Side-chain replacements in a minibinder designed against an NleG effector

The starting design was a helical minibinder of 91 residues, modelled against an Escherichia NleG family protein, a type III secretion effector. Every effect reported here rests on a computed assessment of a predicted structure, and nothing was measured.

Target sequence, possibly a single domain: CPLTLDKHANGVFMRNSQGAEICSLYDKDALVQLVETGGAHPLSREPITESMIMRKDECHFDTKREAFCCK

Starting design: QSEEERAFRQFPALNSPEGRRALRVMLDVVREARTGEEAAEEIRRRLSSESERRWASAAQRAVRALFREGGHRHLSVAALAQLFMYHLFSQ

Co-folded model of the target and the binder:
């Protein structure tokens, strides 16, 4: 499970929409609660899928885009 | 403002007395400092209470990283908040 790979991390990266390179950082507990209550993606309003959840080493901060990005 | 509201929705913990103060201090310091080390020292000075220790440490790392990568003095509030929380969560 992607969320259990870093048991001590408080933050989780999630793509802004399915397949997007731009991603955002969320409080892990807040994101887990959103998923458990069946909530939609806060930015794209689509269902949240596992492919949207990114590891820390897959993302970097891009100062030109003023956002975190992943491949 | 609405950028602050977006940041607080993403990071509820940021919407606390300590978090709001740390974010405000970072915004001011980034615009005033000439180097990342100068910014970090000013943050340490302004966020010196024990309850602010974790916040200050994360803010110092965030501004050092920001200045190393480009020194964006006018980075948006939302972007700065994400960079700040990245370093806070990495402690």

The binder's fifth helix lay across the target's strands, with Ala79, Gln82, Leu83, Tyr86 and Phe89 facing a surface that included target Phe13, Leu25, Phe61 and Phe68. Binder Gln10 and Phe11 met target Leu25 and Tyr26, while the end of helix 4 and the following loop reached target Thr63 and Glu66. Each candidate was made from, and compared with, the best design so far, called the working design. Replaced residues always belong to the binder.

(1) The first candidate had threonine in place of His72 and tyrosine in place of Ser76. These loop residues had hydrogen-bonded to target Thr63 and Glu66, respectively. The modelled interface deteriorated, and the binder could not be placed reliably. Tyrosine holds its hydroxyl much farther out than serine and may have missed Glu66.

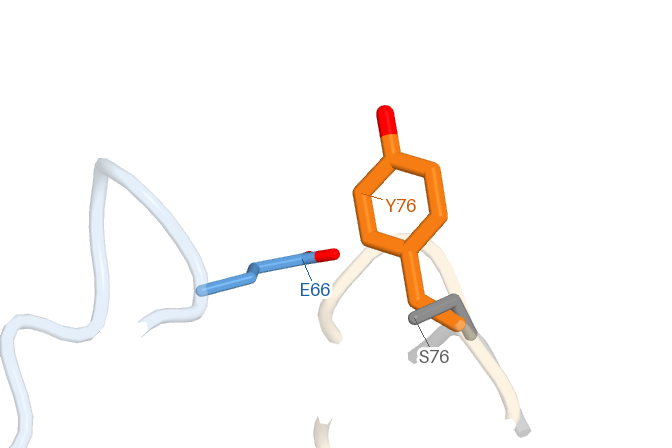
Tyrosine in place of Ser76 near target Glu66, with the old side chain gray, the new one orange and target residues blue. Dashes in these pictures mark polar contacts in a single prediction; a bond that most other predictions lack is treated as absent in the text.

(2) Phenylalanine in place of His72 was paired with glycine in place of Phe89. The histidine had bonded to target Thr63, and Phe89, in helix 5, had covered target Asn10, Gly11, Leu25 and Asp27. This candidate was expected to be a weaker binder, and its pose was uncertain. Glycine offers no side chain and tends to loosen helices, while phenylalanine cannot supply histidine's hydrogen bond.

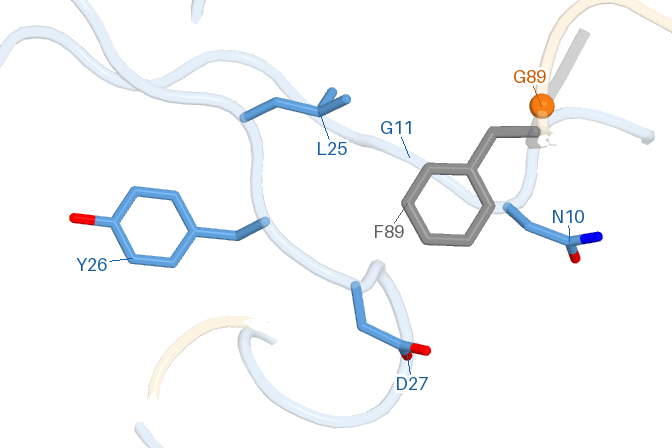
Glycine in place of Phe89, overlaid on the earlier pose, with target Asn10, Gly11 and Leu25 to Asp27.

(3) Valine went in place of Glu69, which had rested against target Thr63, and tyrosine in place of Met85, which had grazed target Leu25. The pair was predicted to be severely damaging. No dependable pose emerged, and the modest original contacts did not explain so large an effect.

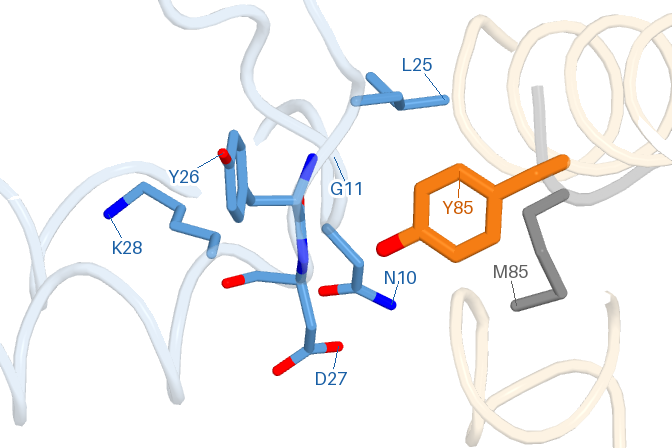
Tyrosine in place of Met85 near target Asn10, Gly11 and Leu25 to Lys28.

(4) This candidate combined leucine in place of Gln82 with glycine in place of Phe89. Gln82 had lain against target Ser24 and Phe68 and hydrogen-bonded to the backbone of target Leu25, a residue Phe89 also touched. The modelled interface deteriorated sharply, leaving the binder's position unresolved. Leucine lacks an amide, so both a polar anchor and an aromatic contact were probably lost.

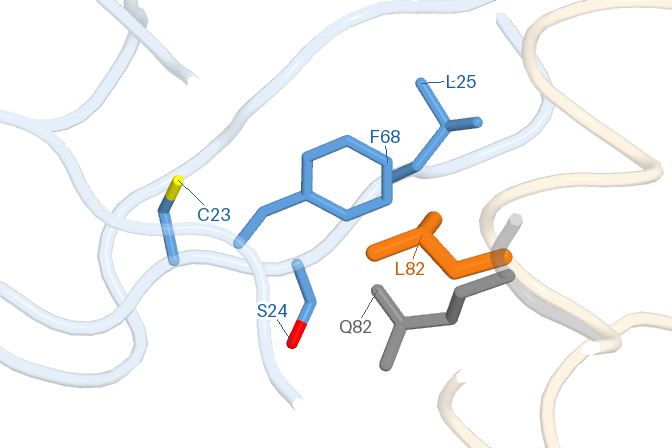
Leucine in place of Gln82, overlaid on the earlier pose, with target Cys23 to Leu25 and Phe68.

(5) Asparagine in place of Ser76 accompanied glutamate in place of Tyr86. The serine had bonded to target Glu66, and the tyrosine had leaned on target Phe13 and Phe68. A much weaker binder was expected, and no trustworthy pose was found. A carboxylate is costly to bury against aromatic rings, which may account for part of the loss.

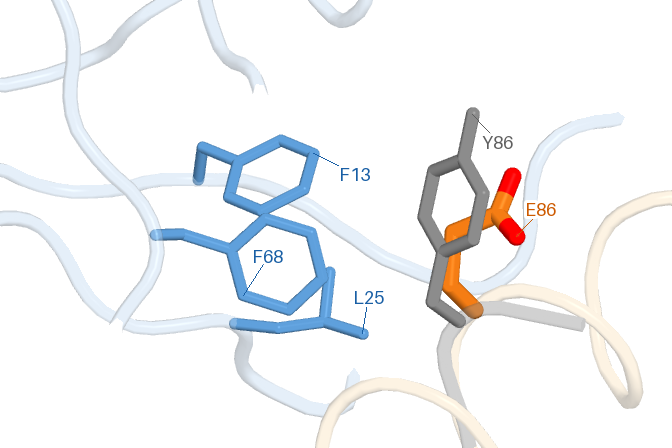
Glutamate in place of Tyr86, overlaid on the earlier pose, with target Phe13, Leu25 and Phe68.

(6) Phenylalanine was put in place of Leu75, a loop residue touching target Glu66, and serine in place of Phe89, whose ring covered the patch around target Gly11. The prediction was heavily damaging, with no settled binding position. Serine was probably too small and polar to cover that patch.

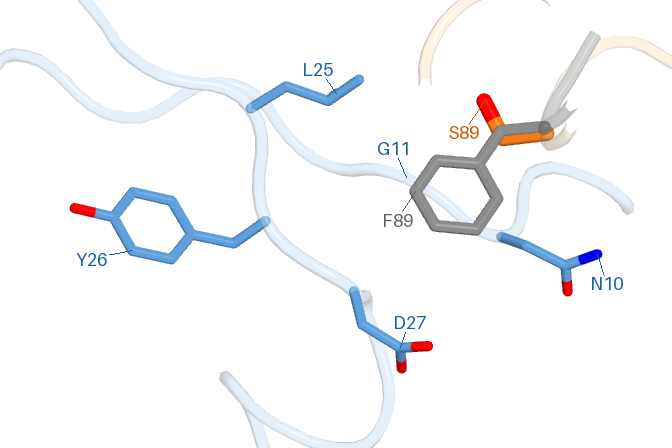
Serine in place of Phe89, overlaid on the earlier pose, with target Asn10, Gly11 and Leu25 to Asp27.

(7) Phenylalanine in place of Leu75, beside target Glu66, was next combined with asparagine in place of Gln82, the partner of the target's Leu25 backbone. The modelled interface deteriorated greatly and the pose became unreliable. Asparagine keeps the amide but is one carbon shorter, so it may have fallen short of the strand.

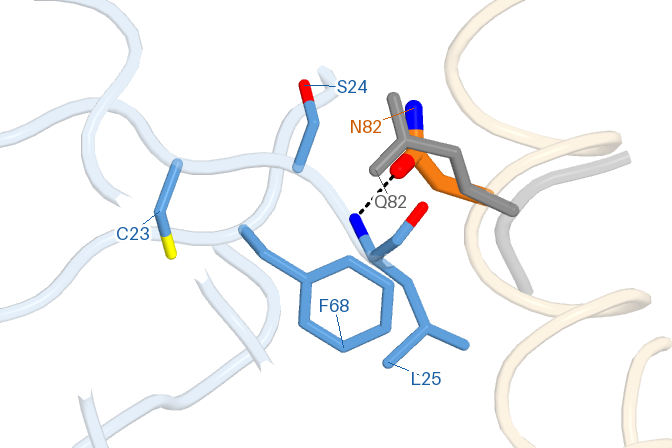
Asparagine in place of Gln82 near target Cys23 to Leu25 and Phe68.

(8) The next candidate carried phenylalanine in place of Leu75 and serine in place of Ala79, both of which had contacted target Glu66. It was expected to be a far weaker binder and had no well-defined pose. All three candidates with Phe75 had now fared badly, suggesting crowding by the ring, although none tested it alone.

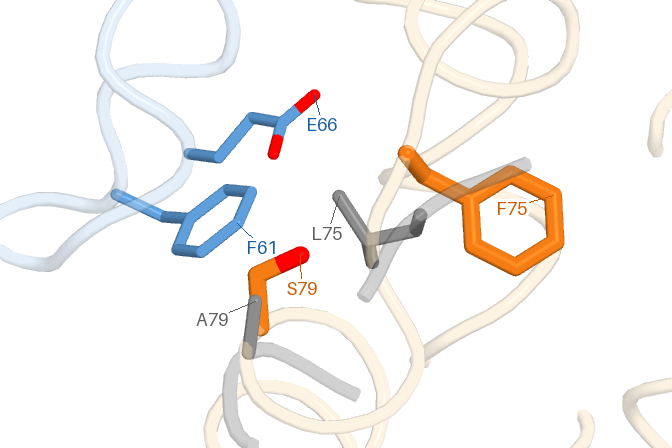
Serine in place of Ala79 and phenylalanine in place of Leu75, with target Phe61 and Glu66.

(9) Tyrosine in place of Phe11, in the loop after helix 1, came with leucine in place of Phe89. Both original rings had touched target Leu25. The combination was predicted to be very damaging, and the binder's placement was doubtful. Hydrophobicity alone may not substitute for a flat ring at 89, or the added hydroxyl at 11 may have fitted poorly.

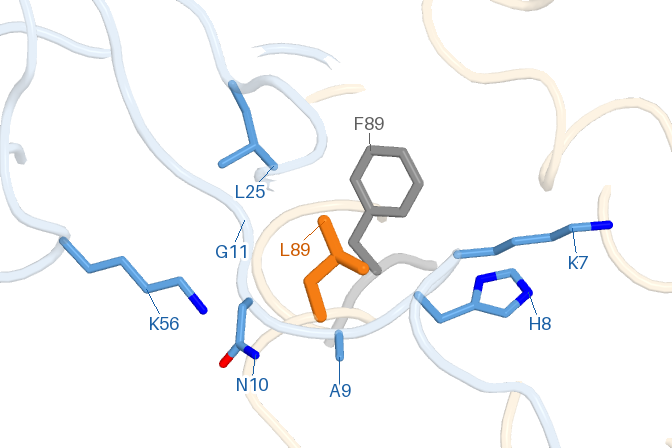
Leucine in place of Phe89 near target Lys7 to Gly11, Leu25 and Lys56.

(10) Valine was introduced in place of Gln10 and methionine in place of Tyr86. Gln10, in helix 1, had bonded to the target's Leu25 backbone and touched its Tyr26, while Tyr86 had met target Phe13 and Phe68. A steep deterioration of the modelled interface followed, without a credible pose. Flexible methionine may have been a poor substitute for ring-to-ring packing.

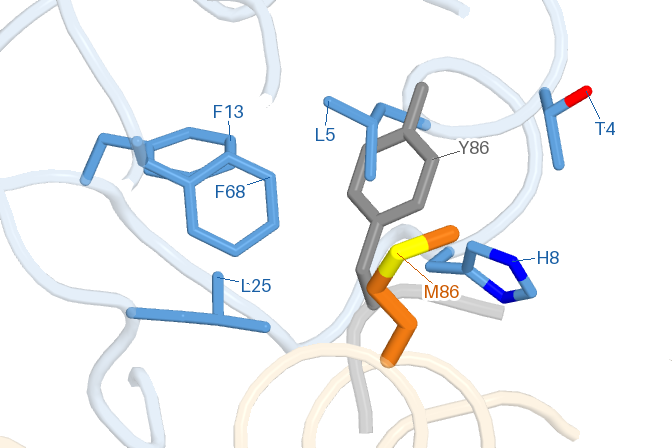
Methionine in place of Tyr86 near target Thr4, Leu5, His8, Phe13, Leu25 and Phe68.

(11) This candidate had leucine in place of Gln10, glutamate in place of Ser76 and methionine in place of Gln82. Both glutamines had bonded to the target's Leu25 backbone, and the serine to target Glu66. It was expected to be a much weaker binder and could not be positioned with confidence. Both amides were gone, and the new carboxylate may have repelled Glu66.

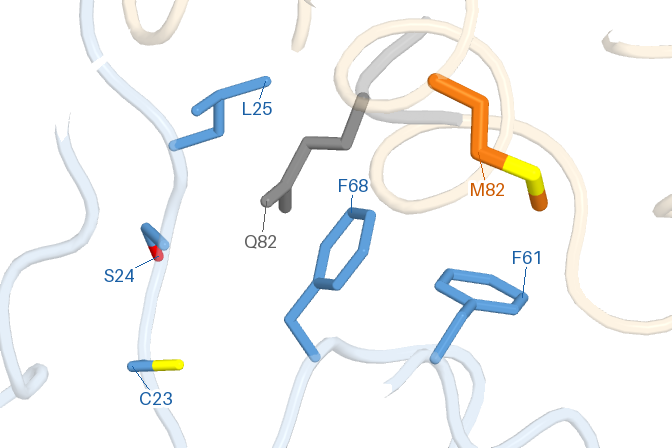
Methionine in place of Gln82, overlaid on the earlier pose, with target Cys23 to Leu25, Phe61 and Phe68.

(12) Threonine in place of Tyr86 and methionine in place of Phe89 changed successive turns of helix 5, which had covered the target from Phe68 and Phe13 across to Asp27. The replacements were predicted to be strongly damaging, and no reliable arrangement resulted. Removing both rings probably cost much of the buried surface.

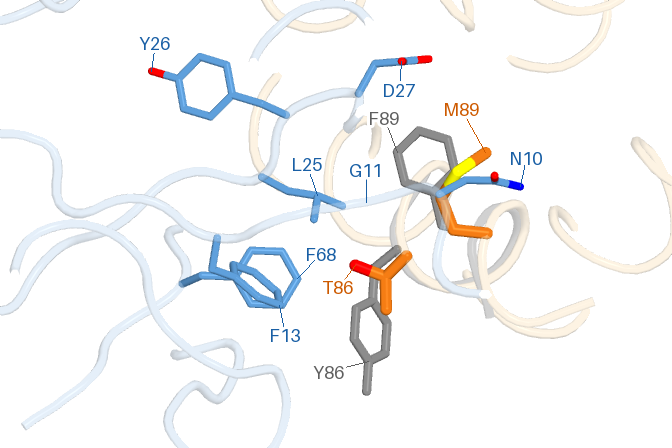
Methionine in place of Phe89 and threonine in place of Tyr86, overlaid on the earlier pose, with target residues including Gly11, Phe13, Leu25 and Phe68.

(13) Serine in place of Thr35, a loop residue with no consistent target contact, was paired with glutamine in place of Glu69, which had rested on target Thr63. The modelled interface improved, and this became the working design. Gln69 only brushed target Phe61 and Thr63, Ser35 made no lasting contact, and binder Pro12 now met target Asp27. Removing a negative charge in the region of target Glu66 may have helped, but the two replacements were not separated.

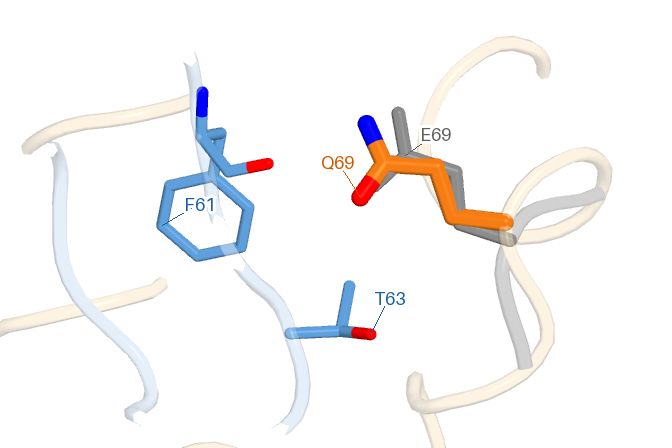
Glutamine in place of Glu69 near target Phe61 and Thr63.

(14) Glutamate went in place of Phe89, whose contacts included target Leu25 and Asp27, and alanine in place of Ser90, which had skimmed target Lys56. The candidate was expected to be a far weaker binder, with an indeterminate pose. Glutamate probably both forfeited the ring's packing and brought like charge close to Asp27.

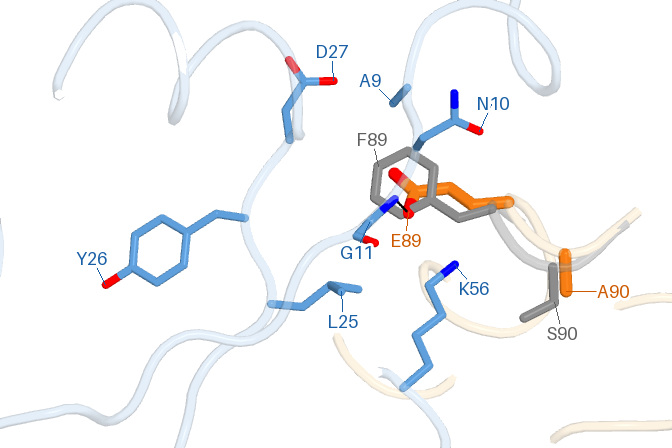
Glutamate in place of Phe89 and alanine in place of Ser90, with target Ala9 to Gly11, Leu25 to Asp27 and Lys56.

(15) This candidate had glutamine in place of Phe11, isoleucine in place of Leu75 and asparagine in place of Gln91. In the working design, Phe11 had touched target Leu25 and Tyr26, Leu75 had touched target Phe61 and Glu66, and the Gln91 backbone had bonded to target His8. The modelled interface deteriorated severely and the placement was uncertain. Losing the nonpolar ring at 11 was one plausible cause.

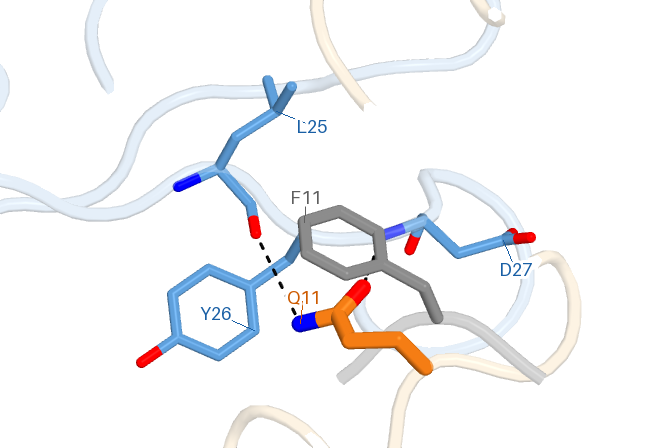
Glutamine in place of Phe11 near target Leu25, Tyr26 and Asp27.

(16) Glutamate in place of Gln10 and isoleucine in place of Phe11 altered two neighbors that had engaged target Leu25 and Tyr26. They were predicted to be highly damaging, and no convincing pose remained. Glutamate would have put a negative charge near target Asp27, and isoleucine may have covered less of the strand than the ring did.

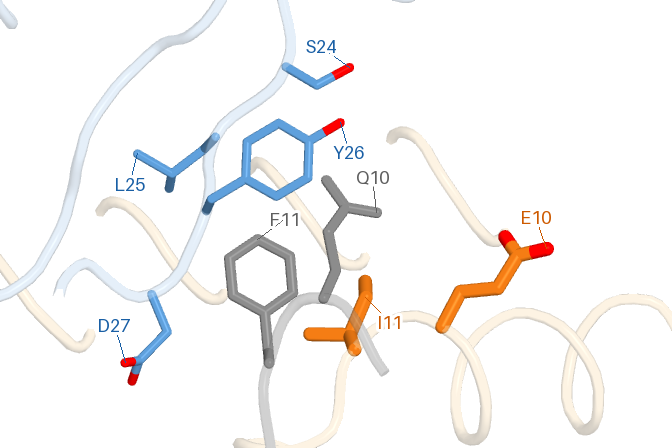
Glutamate in place of Gln10 and isoleucine in place of Phe11, overlaid on the earlier pose, with target Ser24 to Asp27.

(17) Glutamine was put in place of Ser51, histidine in place of Gly71 and phenylalanine in place of Leu88. Only Gly71 had reached the target, lightly, at Thr63. The set was predicted to be tolerated, with essentially no change, and the working design was kept. His71 also just grazed Thr63 and the others made no regular contact, consistent with peripheral positions.

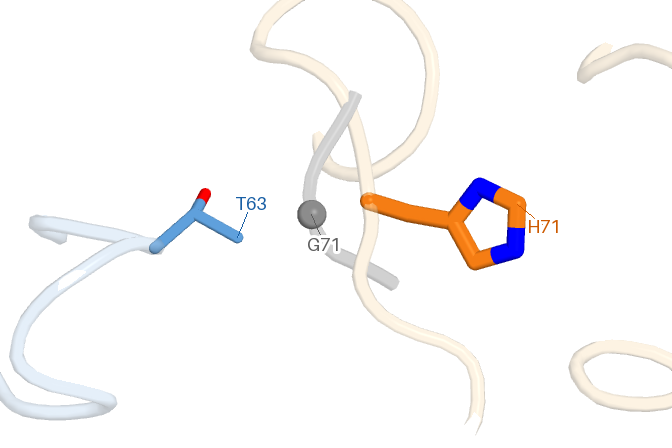
Histidine in place of Gly71 near target Thr63.

(18) Tyrosine in place of Phe8 came with phenylalanine in place of Gln10 and asparagine in place of Ser90. Phe8 had made no stable contact, Gln10 had engaged target Leu25 and Tyr26, and Ser90 had skimmed target Lys56. The candidate was expected to be a stronger binder and became the working design. Phe10 lay against target Ser24, Tyr26 and Leu43 and formed a main-chain hydrogen bond with target Asp27, while Asn90 bonded to Lys56 and Tyr8 stayed uninvolved. Binder Phe11, His72 and Gln82 gained contact with target Asp27, Thr63 and Leu25, respectively, and binder Leu75 lost target Phe61. The ring may have covered surface that valine, leucine and glutamate could not, although no replacement could be credited alone.

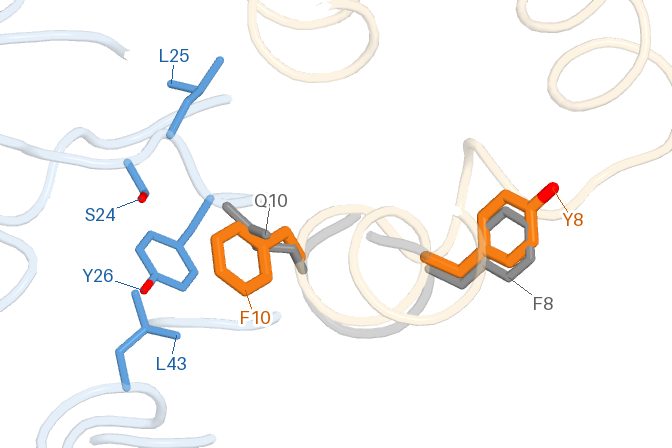
Phenylalanine in place of Gln10 and tyrosine in place of Phe8, with target Ser24 to Tyr26 and Leu43.

(19) Leucine was placed in helix 2 in place of Met26, and arginine in helix 4 in place of Ser57. Neither original residue had touched the target consistently. The pair was predicted to be advantageous and was carried forward. The new residues made no consistent contact either, so any explanation, such as a steadier fold, remained speculative.

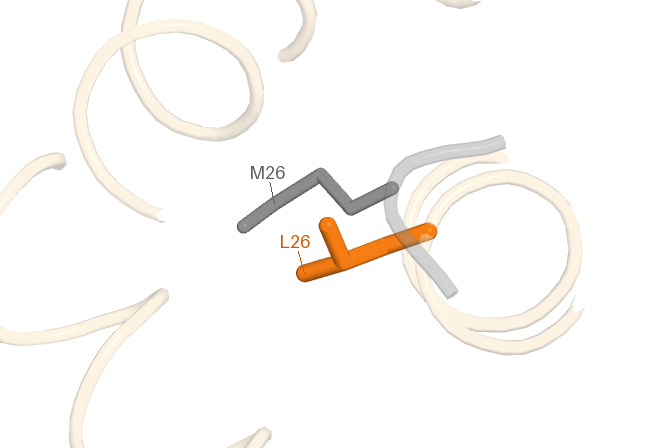
Leucine in place of Met26, with no target residue close enough to be drawn.

Candidate 19 was the best design overall. It had a confidently modelled interface and was expected to be a much stronger binder than the starting design. It carried Tyr8, Phe10, Leu26, Ser35, Arg57, Gln69 and Asn90.

Final design: QSEEERAYRFFPALNSPEGRRALRVLLDVVREARSGEEAAEEIRRRLSSESERRWARAAQRAVRALFRQGGHRHLSVAALAQLFMYHLFNQ

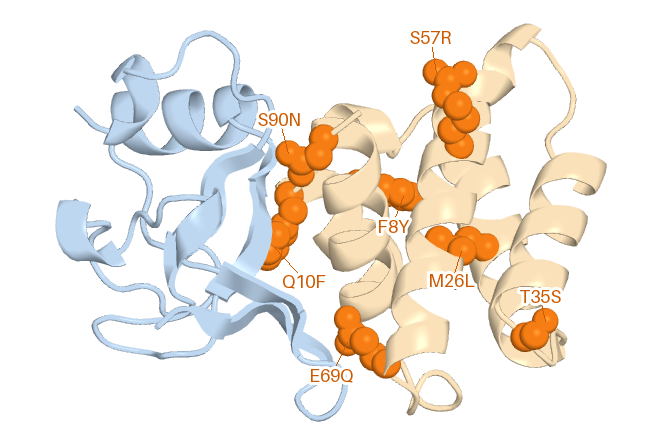
The final complex, with the target pale blue, the binder pale orange and side chains that differ from the start shown as orange spheres.

Because replacements always came in groups, the preferences at individual positions were inferences. The predictions favored a helix presenting aromatic rings to the target's strands, with Tyr86 against target Phe13 and Phe68, and Phe89 over target Asn10, Gly11, Leu25 and Asp27. They also favored Gln82, long and polar enough to bond to the target's Leu25 backbone. Leu75, Ala79 and Leu83 completed the packing around target Phe61 and Glu66. At the other contact patch, Phe10 and Phe11 covered the target from Ser24 to Asp27, with Phe10 also reaching target Leu43. Neutral amides suited the edges, with Gln69 by target Thr63 and Asn90 by target Lys56.

The predictions disfavored every candidate that gave up the ring at 86 or 89, or that replaced Phe11, His72, Leu75, Ser76 or Gln82, even conservatively. They also argued against adding acidic side chains against the target's aromatic patch or near its Asp27 and Glu66.